The starting design is a 71-residue minibinder that lays two helices against a largely helical patch of 5-carboxymethyl-2-hydroxymuconate isomerase from Acinetobacter. All structures and binding effects described here are predicted, not measured.

Target sequence: MPHVQVEYSANIQSLDKIGLLKQINQALITTGLVQAQDVKTRITANLDYVIGLGDTSQGYIHVQLSILSGRNETEKALLQDQVLIALQEFQAAAPQKLQVQLSSELIEMSKQFYRKAVVEIA

Starting binder: QPPLSPEDRRRRRFIRALLRRIIAALRQGNDAKALARVYYAARNYMKEEGINPDDFEDELREVARLLKESQ

Folding the sequences together gives this model.
Amino acid sequence: MPHVQVEYSANIQSLDKIGLLKQINQALITTGLVQAQDVKTRITANLDYVIGLGDTSQGYIHVQLSILSGRNETEKALLQDQVLIALQEFQAAAPQKLQVQLSSELIEMSKQFYRKAVVEIA
Amino acid sequence: QPPLSPEDRRRRRFIRALLRRIIAALRQGNDAKALARVYYAARNYMKEEGINPDDFEDELREVARLLKESQ
Repeated sequence: MPHVQVEYSANIQSLDKIGLLKQINQALITTGLVQAQDVKTRITANLDYVIGLGDTSQGYIHVQLSILSGRNETEKALLQDQVLIALQEFQAAAPQKLQVQLSSELIEMSKQFYRKAVVEIA
Repeated sequence: QPPLSPEDRRRRRFIRALLRRIIAALRQGNDAKALARVYYAARNYMKEEGINPDDFEDELREVARLLKESQ
């Protein structure tokens, strides 16, 4: 039951946020290790941030991928590699050159304490 | 042949990247059983999405060769 949180420094202008989220989901789905209907991905712009000691020539996009436990190290590495390749294809603009640092971390959620339900609303 | 949509190009990039990672991991002697499962899942994804596996002939042939050698 993958939950994906993306955050980025707001100096990355005109980021195609929905496009990036779709790219991440598609990259994950391609592995066959997650189901399309289970992936939930969200993104937040960080208006207040500091990189290093205030380097304004840099930005960041960071992903936190939360998945249920039970996958081995090879499977987790493949998921993380796919997230990173999707991040490298982000579309954005900047008024000057910007070096964007891309990162992804994986968090395992306990199968024992995870709960999910589906409710239909009208 | 009509030009690929942006979505089609993106899906092909992800498939190729995944296959190349499987190849690299197999060459390093990593978990061939898990890599085989991911490989077959990727082939099924291509079938379900109508993506022609011939577009990845080189990668698919190399994965198959490496998986056979791992047996």

On the binder's first helix, F14 nestles among target residues Q23, Q26, A27, I85 and A86, while L18 rests on T30, T31 and Q82. Nearby, binder R13 and R21 form salt bridges with the target's E89 and D81. The second helix sets V38 against target T31, L33 and L78, and Y45 against I29. Each variant is compared with its parent, the best design so far.

The first variant, F14Y paired with D31N, written F14→Y and D31→N, seems to leave predicted affinity intact. The tyrosine keeps much of the phenylalanine's packing and adds a hydrogen bond to target E89, while the binder's loop residue 31 loses its hydrogen bond to target N72. Gain and loss may cancel, and the starting design remains the parent.

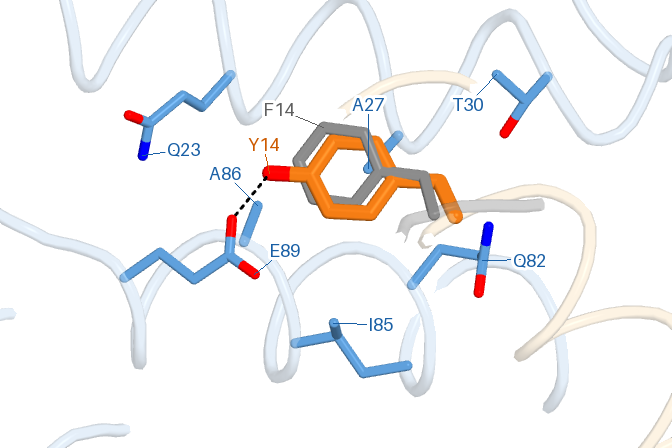
F14→Y near target A27, I85 and E89, with the old side chain in gray, the new one in orange and target residues in blue. The close-ups each come from a single predicted structure, whose polar contacts are dashed; the discussion ignores those that don't recur across predictions.

The variant with R11→Q and A41→G has higher predicted affinity than the parent. Glutamine lies against target Q26, as arginine did. On the second helix, alanine only grazed target T31 and G32, and glycine makes no lasting contact. Removing the methyl group may let the binder settle closer, since its I15 now reaches target T30, but neither substitution is tested alone. Both carry forward.

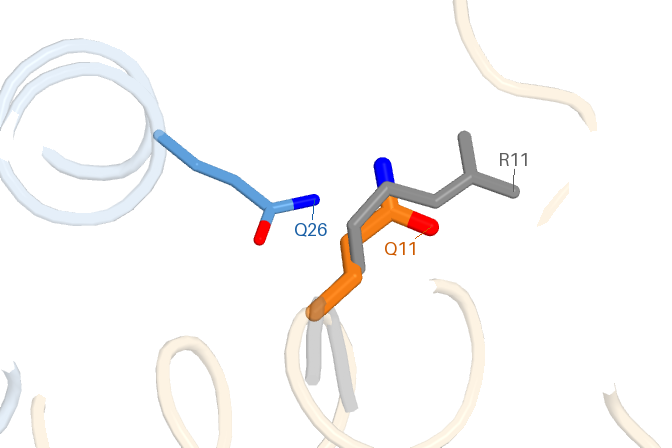
R11→Q beside target Q26.

The computed outcome of Y45→F is a complex of about the same stability. Either ring covers target I29 and T30, suggesting that the hydroxyl adds little here. The parent keeps Y45.

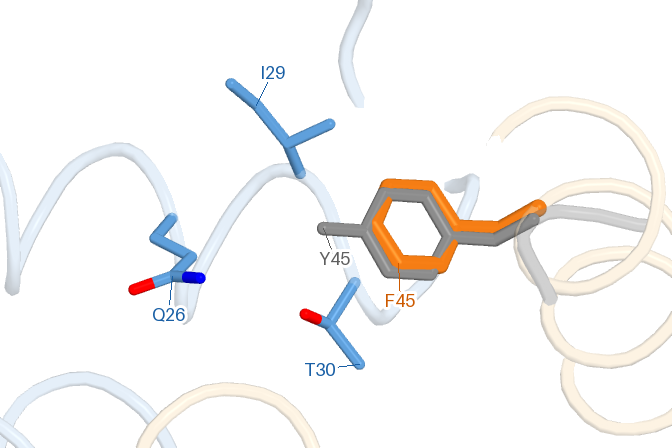
Y45→F with target Q26, I29 and T30.

Together, L18→M and R21→K appear to diminish modelled affinity. Methionine still meets target T30, T31 and Q82 but misses L78, and lysine stays beside target D81 without arginine's salt bridge. Either the lost charge pairing or a poorer fit of the flexible methionine could be responsible. Neither is kept.

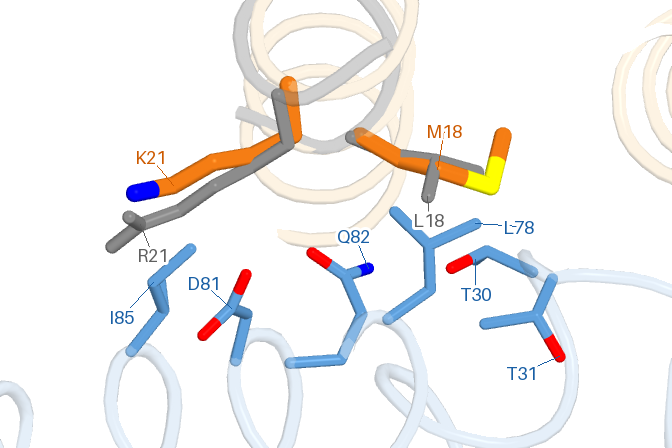
L18→M and R21→K among target T30, T31, L78, D81 and Q82.

For the variant with A34→V and L35→A, predicted affinity is similar to the parent's. On the second helix, valine adds target E75 to an existing contact with T74, while the shortened residue 35 lets go of T74. Packing seems to be redistributed without net benefit, and the parent stands.

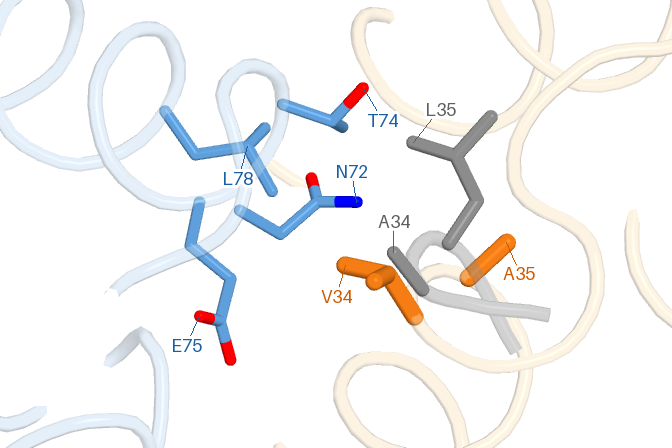
A34→V and L35→A near target T74 and E75.

Q11→S leaves the computed stability of the complex about unchanged. Serine hydrogen-bonds to target Q26 where glutamine leaned against it, apparently an even trade. Q11 stays.

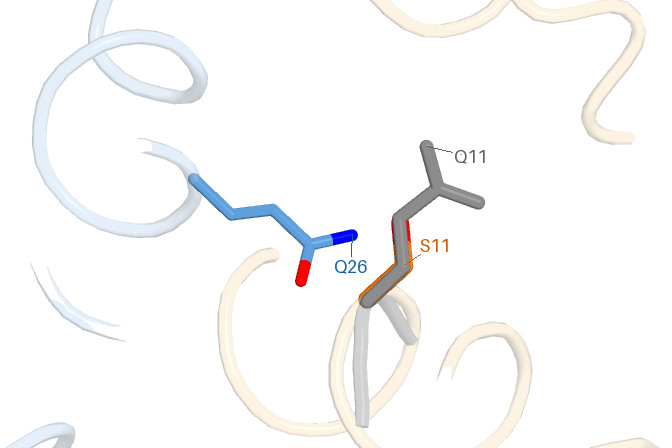
Q11→S next to target Q26.

Combining R13→L with Y45→Q seems to enhance predicted affinity. Leucine gives up the salt bridge to target E89 and instead packs against both I85 and E89. Glutamine at 45 holds on to target I29 but loses T30. The new hydrophobic contact is the likelier source of the gain, since exposed salt bridges compete with water, though the pairing leaves this unproven. Both enter the parent.

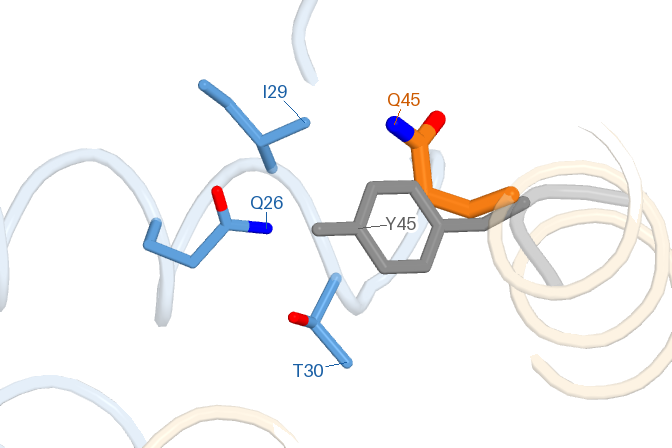
Y45→Q with target Q26, I29 and T30.

Variant A17→L has much the same predicted affinity as the parent. Alanine on the first helix already touches target I85, and the larger leucine finds no additional partner, so alanine remains.

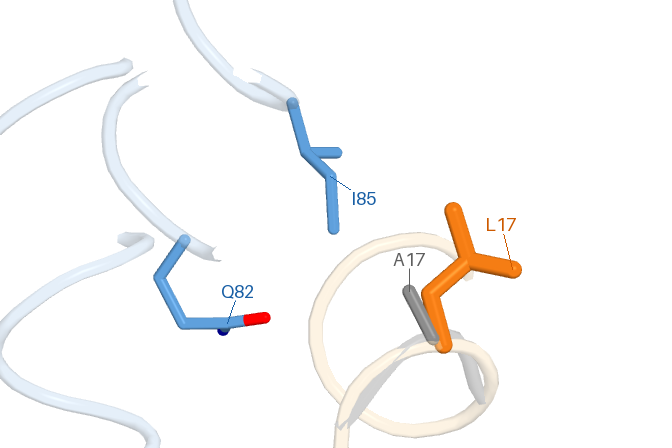
A17→L near target Q82 and I85.

The modelled outcome of F14→I with N30→I is a less stable complex. Isoleucine at 14 retains target A27 and the backbone hydrogen bond to Q82, but lacks the ring's reach to Q23, Q26, I85 and A86. Binder loop residue 30, previously free of steady contacts, only brushes target T74. Lost packing around position 14 plausibly explains the decline, and the pair is dropped.

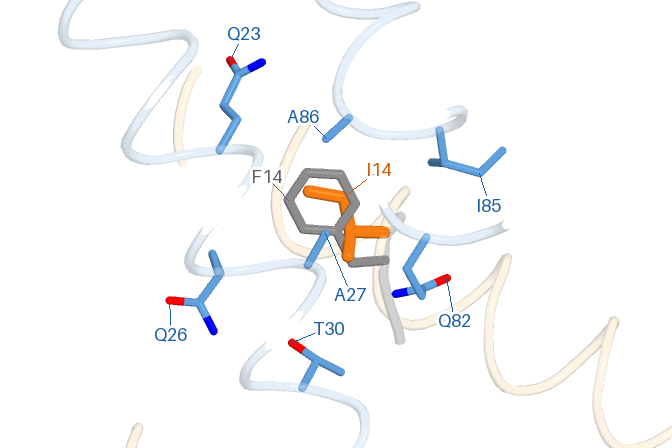
F14→I among target Q23, Q26, A27, I85 and A86.

L18→A with D31→S seems to diminish predicted affinity sharply. Leucine filled the space among target T30, T31, L78 and Q82, a surface that alanine scarcely reaches. Serine also forfeits the loop's hydrogen bond to target N72. A gap in the middle of the interface is probably costly, although the loop may share the blame. The parent is retained.

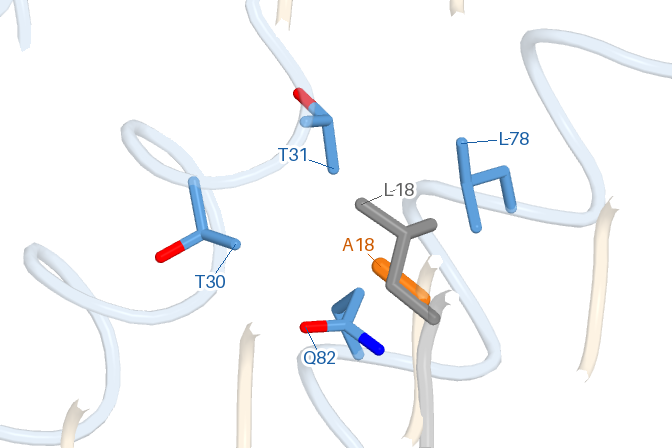
L18→A facing target T30, T31, L78 and Q82.

The variant carrying R10→F and F14→I has higher computed affinity than the parent. Phenylalanine at 10 loses arginine's hydrogen bond to target Q23, but still packs against Q23 and E89 and adds A86. Isoleucine at 14 sits on target Q26 and A27. F14→I fared poorly in its earlier pairing, so context seems to matter: the ring at 10, one helical turn away, may cover surface that the ring at 14 vacates. Both are adopted.

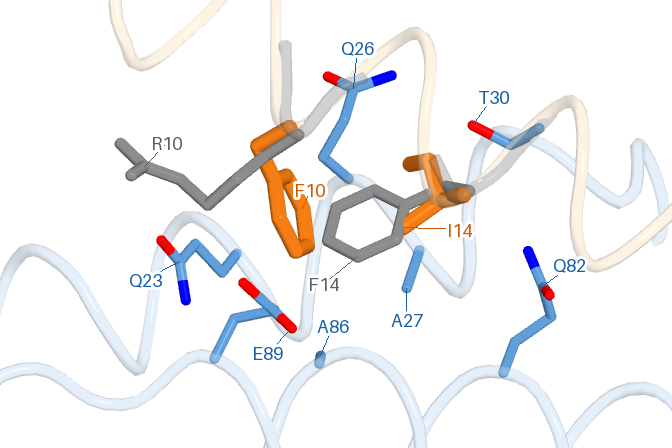
R10→F and F14→I with target Q23, Q26, A27, A86 and E89.

F10→I with L18→F is predicted to destabilize the complex greatly. Isoleucine at 10 no longer reaches target A86. Phenylalanine at 18 keeps leucine's partners and adds target L78, yet the binder's L13, I14 and D31 all lose contacts. The bulky ring may be propping the surfaces apart, though its effect cannot be separated from the change at 10. Both are discarded.

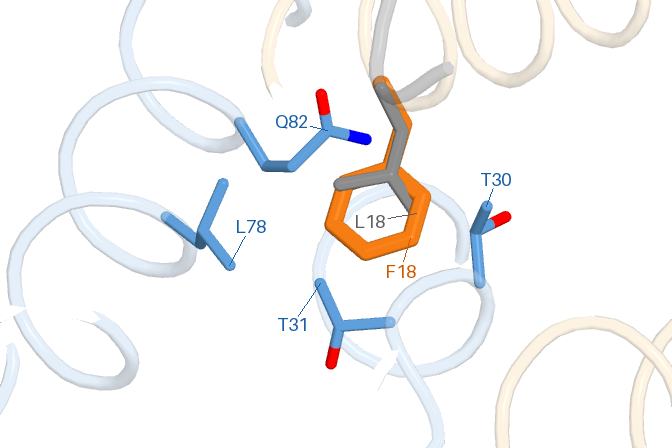
L18→F against target T30, T31, L78 and Q82.

P6→R appears to leave modelled affinity intact. Proline, near the start of the first helix, has no regular partner, whereas arginine touches and hydrogen-bonds to target Q91. Such a peripheral bond may barely repay the cost of ordering a long side chain. The parent keeps proline.

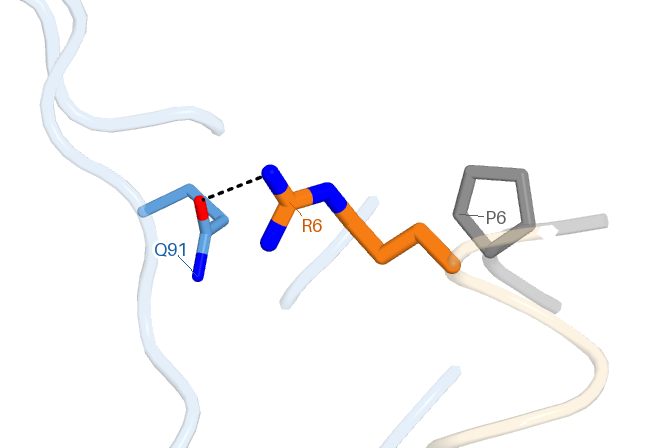
P6→R beside target Q91.

Variant Q45→F has higher predicted affinity than the parent. The ring spans target I29 and T30, where glutamine met only I29. Binder A42 also gains a backbone-to-backbone hydrogen bond with target T30, and binder E7 bonds to target Q26. As a lone substitution, this one earns the credit, probably because a flat nonpolar face seats the second helix more snugly. It carries forward.

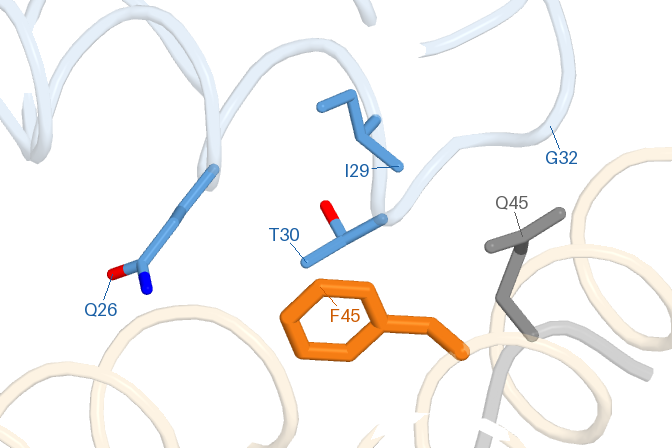
Q45→F near target Q26, I29, T30 and G32.

The computed outcome of F10→R and L13→R, which restore two original arginines, is a less stable complex. The hydrogen bond to target Q23 and the salt bridge to E89 return, but these positions stop packing on target A86 and I85. Binder I14 picks up those two residues while losing its hold on target Q26 and Q82. This patch seems to prefer nonpolar cover, and the parent stays as it is.

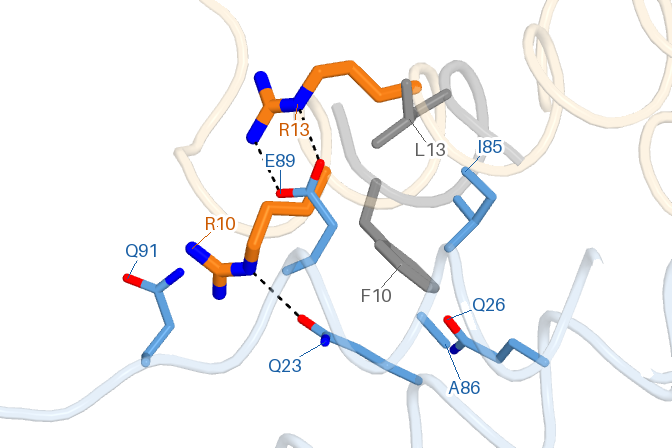
F10→R and L13→R with target Q23, I85, A86 and E89.

Q11→Y with G41→T seems to diminish predicted affinity severely. Both make fuller contact than before, tyrosine with target Q26 and threonine with target T31 and G32. However, the hydrogen bonds from binder A42 to target T30 and from binder E7 to target Q26 disappear. Added bulk at either site may block a close approach, and neither substitution is kept.

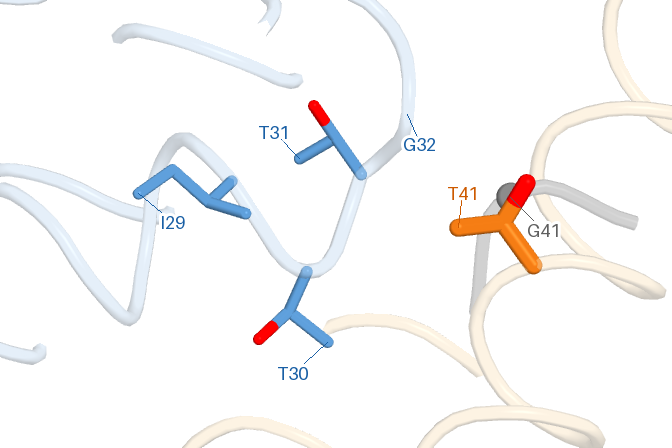
G41→T facing target T30, T31 and G32.

The best design overall carries R10→F, R11→Q, R13→L, F14→I, A41→G and Y45→F. It is predicted to bind far better than the starting design, and its interface is modelled with confidence.

Final binder: QPPLSPEDRFQRLIIRALLRRIIAALRQGNDAKALARVYYGARNFMKEEGINPDDFEDELREVARLLKESQ

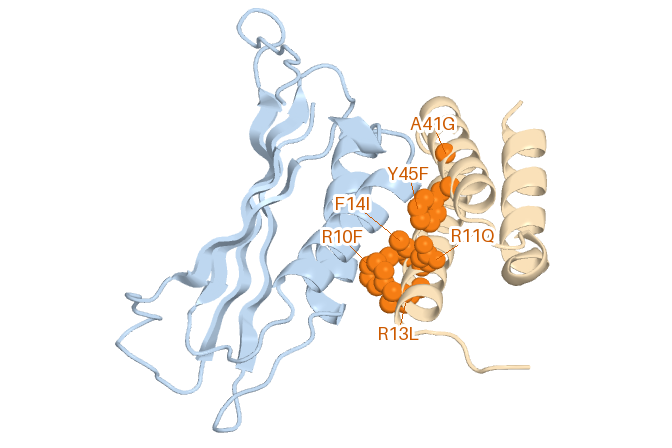
The final complex, with the target in pale blue, the binder in pale orange and side chains that differ from the start as orange spheres.

Against this target, the predictions favor a nonpolar stripe along the binder's first helix: phenylalanine at 10 paired with isoleucine at 14, plus leucine at 13, together covering target A27, I85, A86 and their polar neighbors. Position 18 appears best served by leucine against target T30, T31 and Q82. Smaller, more flexible and aromatic replacements all fare worse, although each comes with a second substitution. The salt bridge from binder R21 to target D81 also looks worth preserving.

On the second helix, V38 provides packing that is never varied, and the predictions favor an aromatic ring at 45 over target I29 and T30. They also favor glycine at 41 alongside a modest polar residue, glutamine or serine, at 11. The changes to avoid are enlarging 11 and 41 together, returning arginines to 10 and 13, and removing the ring at 14 without supplying one at 10. An extra hydrogen bond at the rim brings little expected benefit compared with a close fit through the center.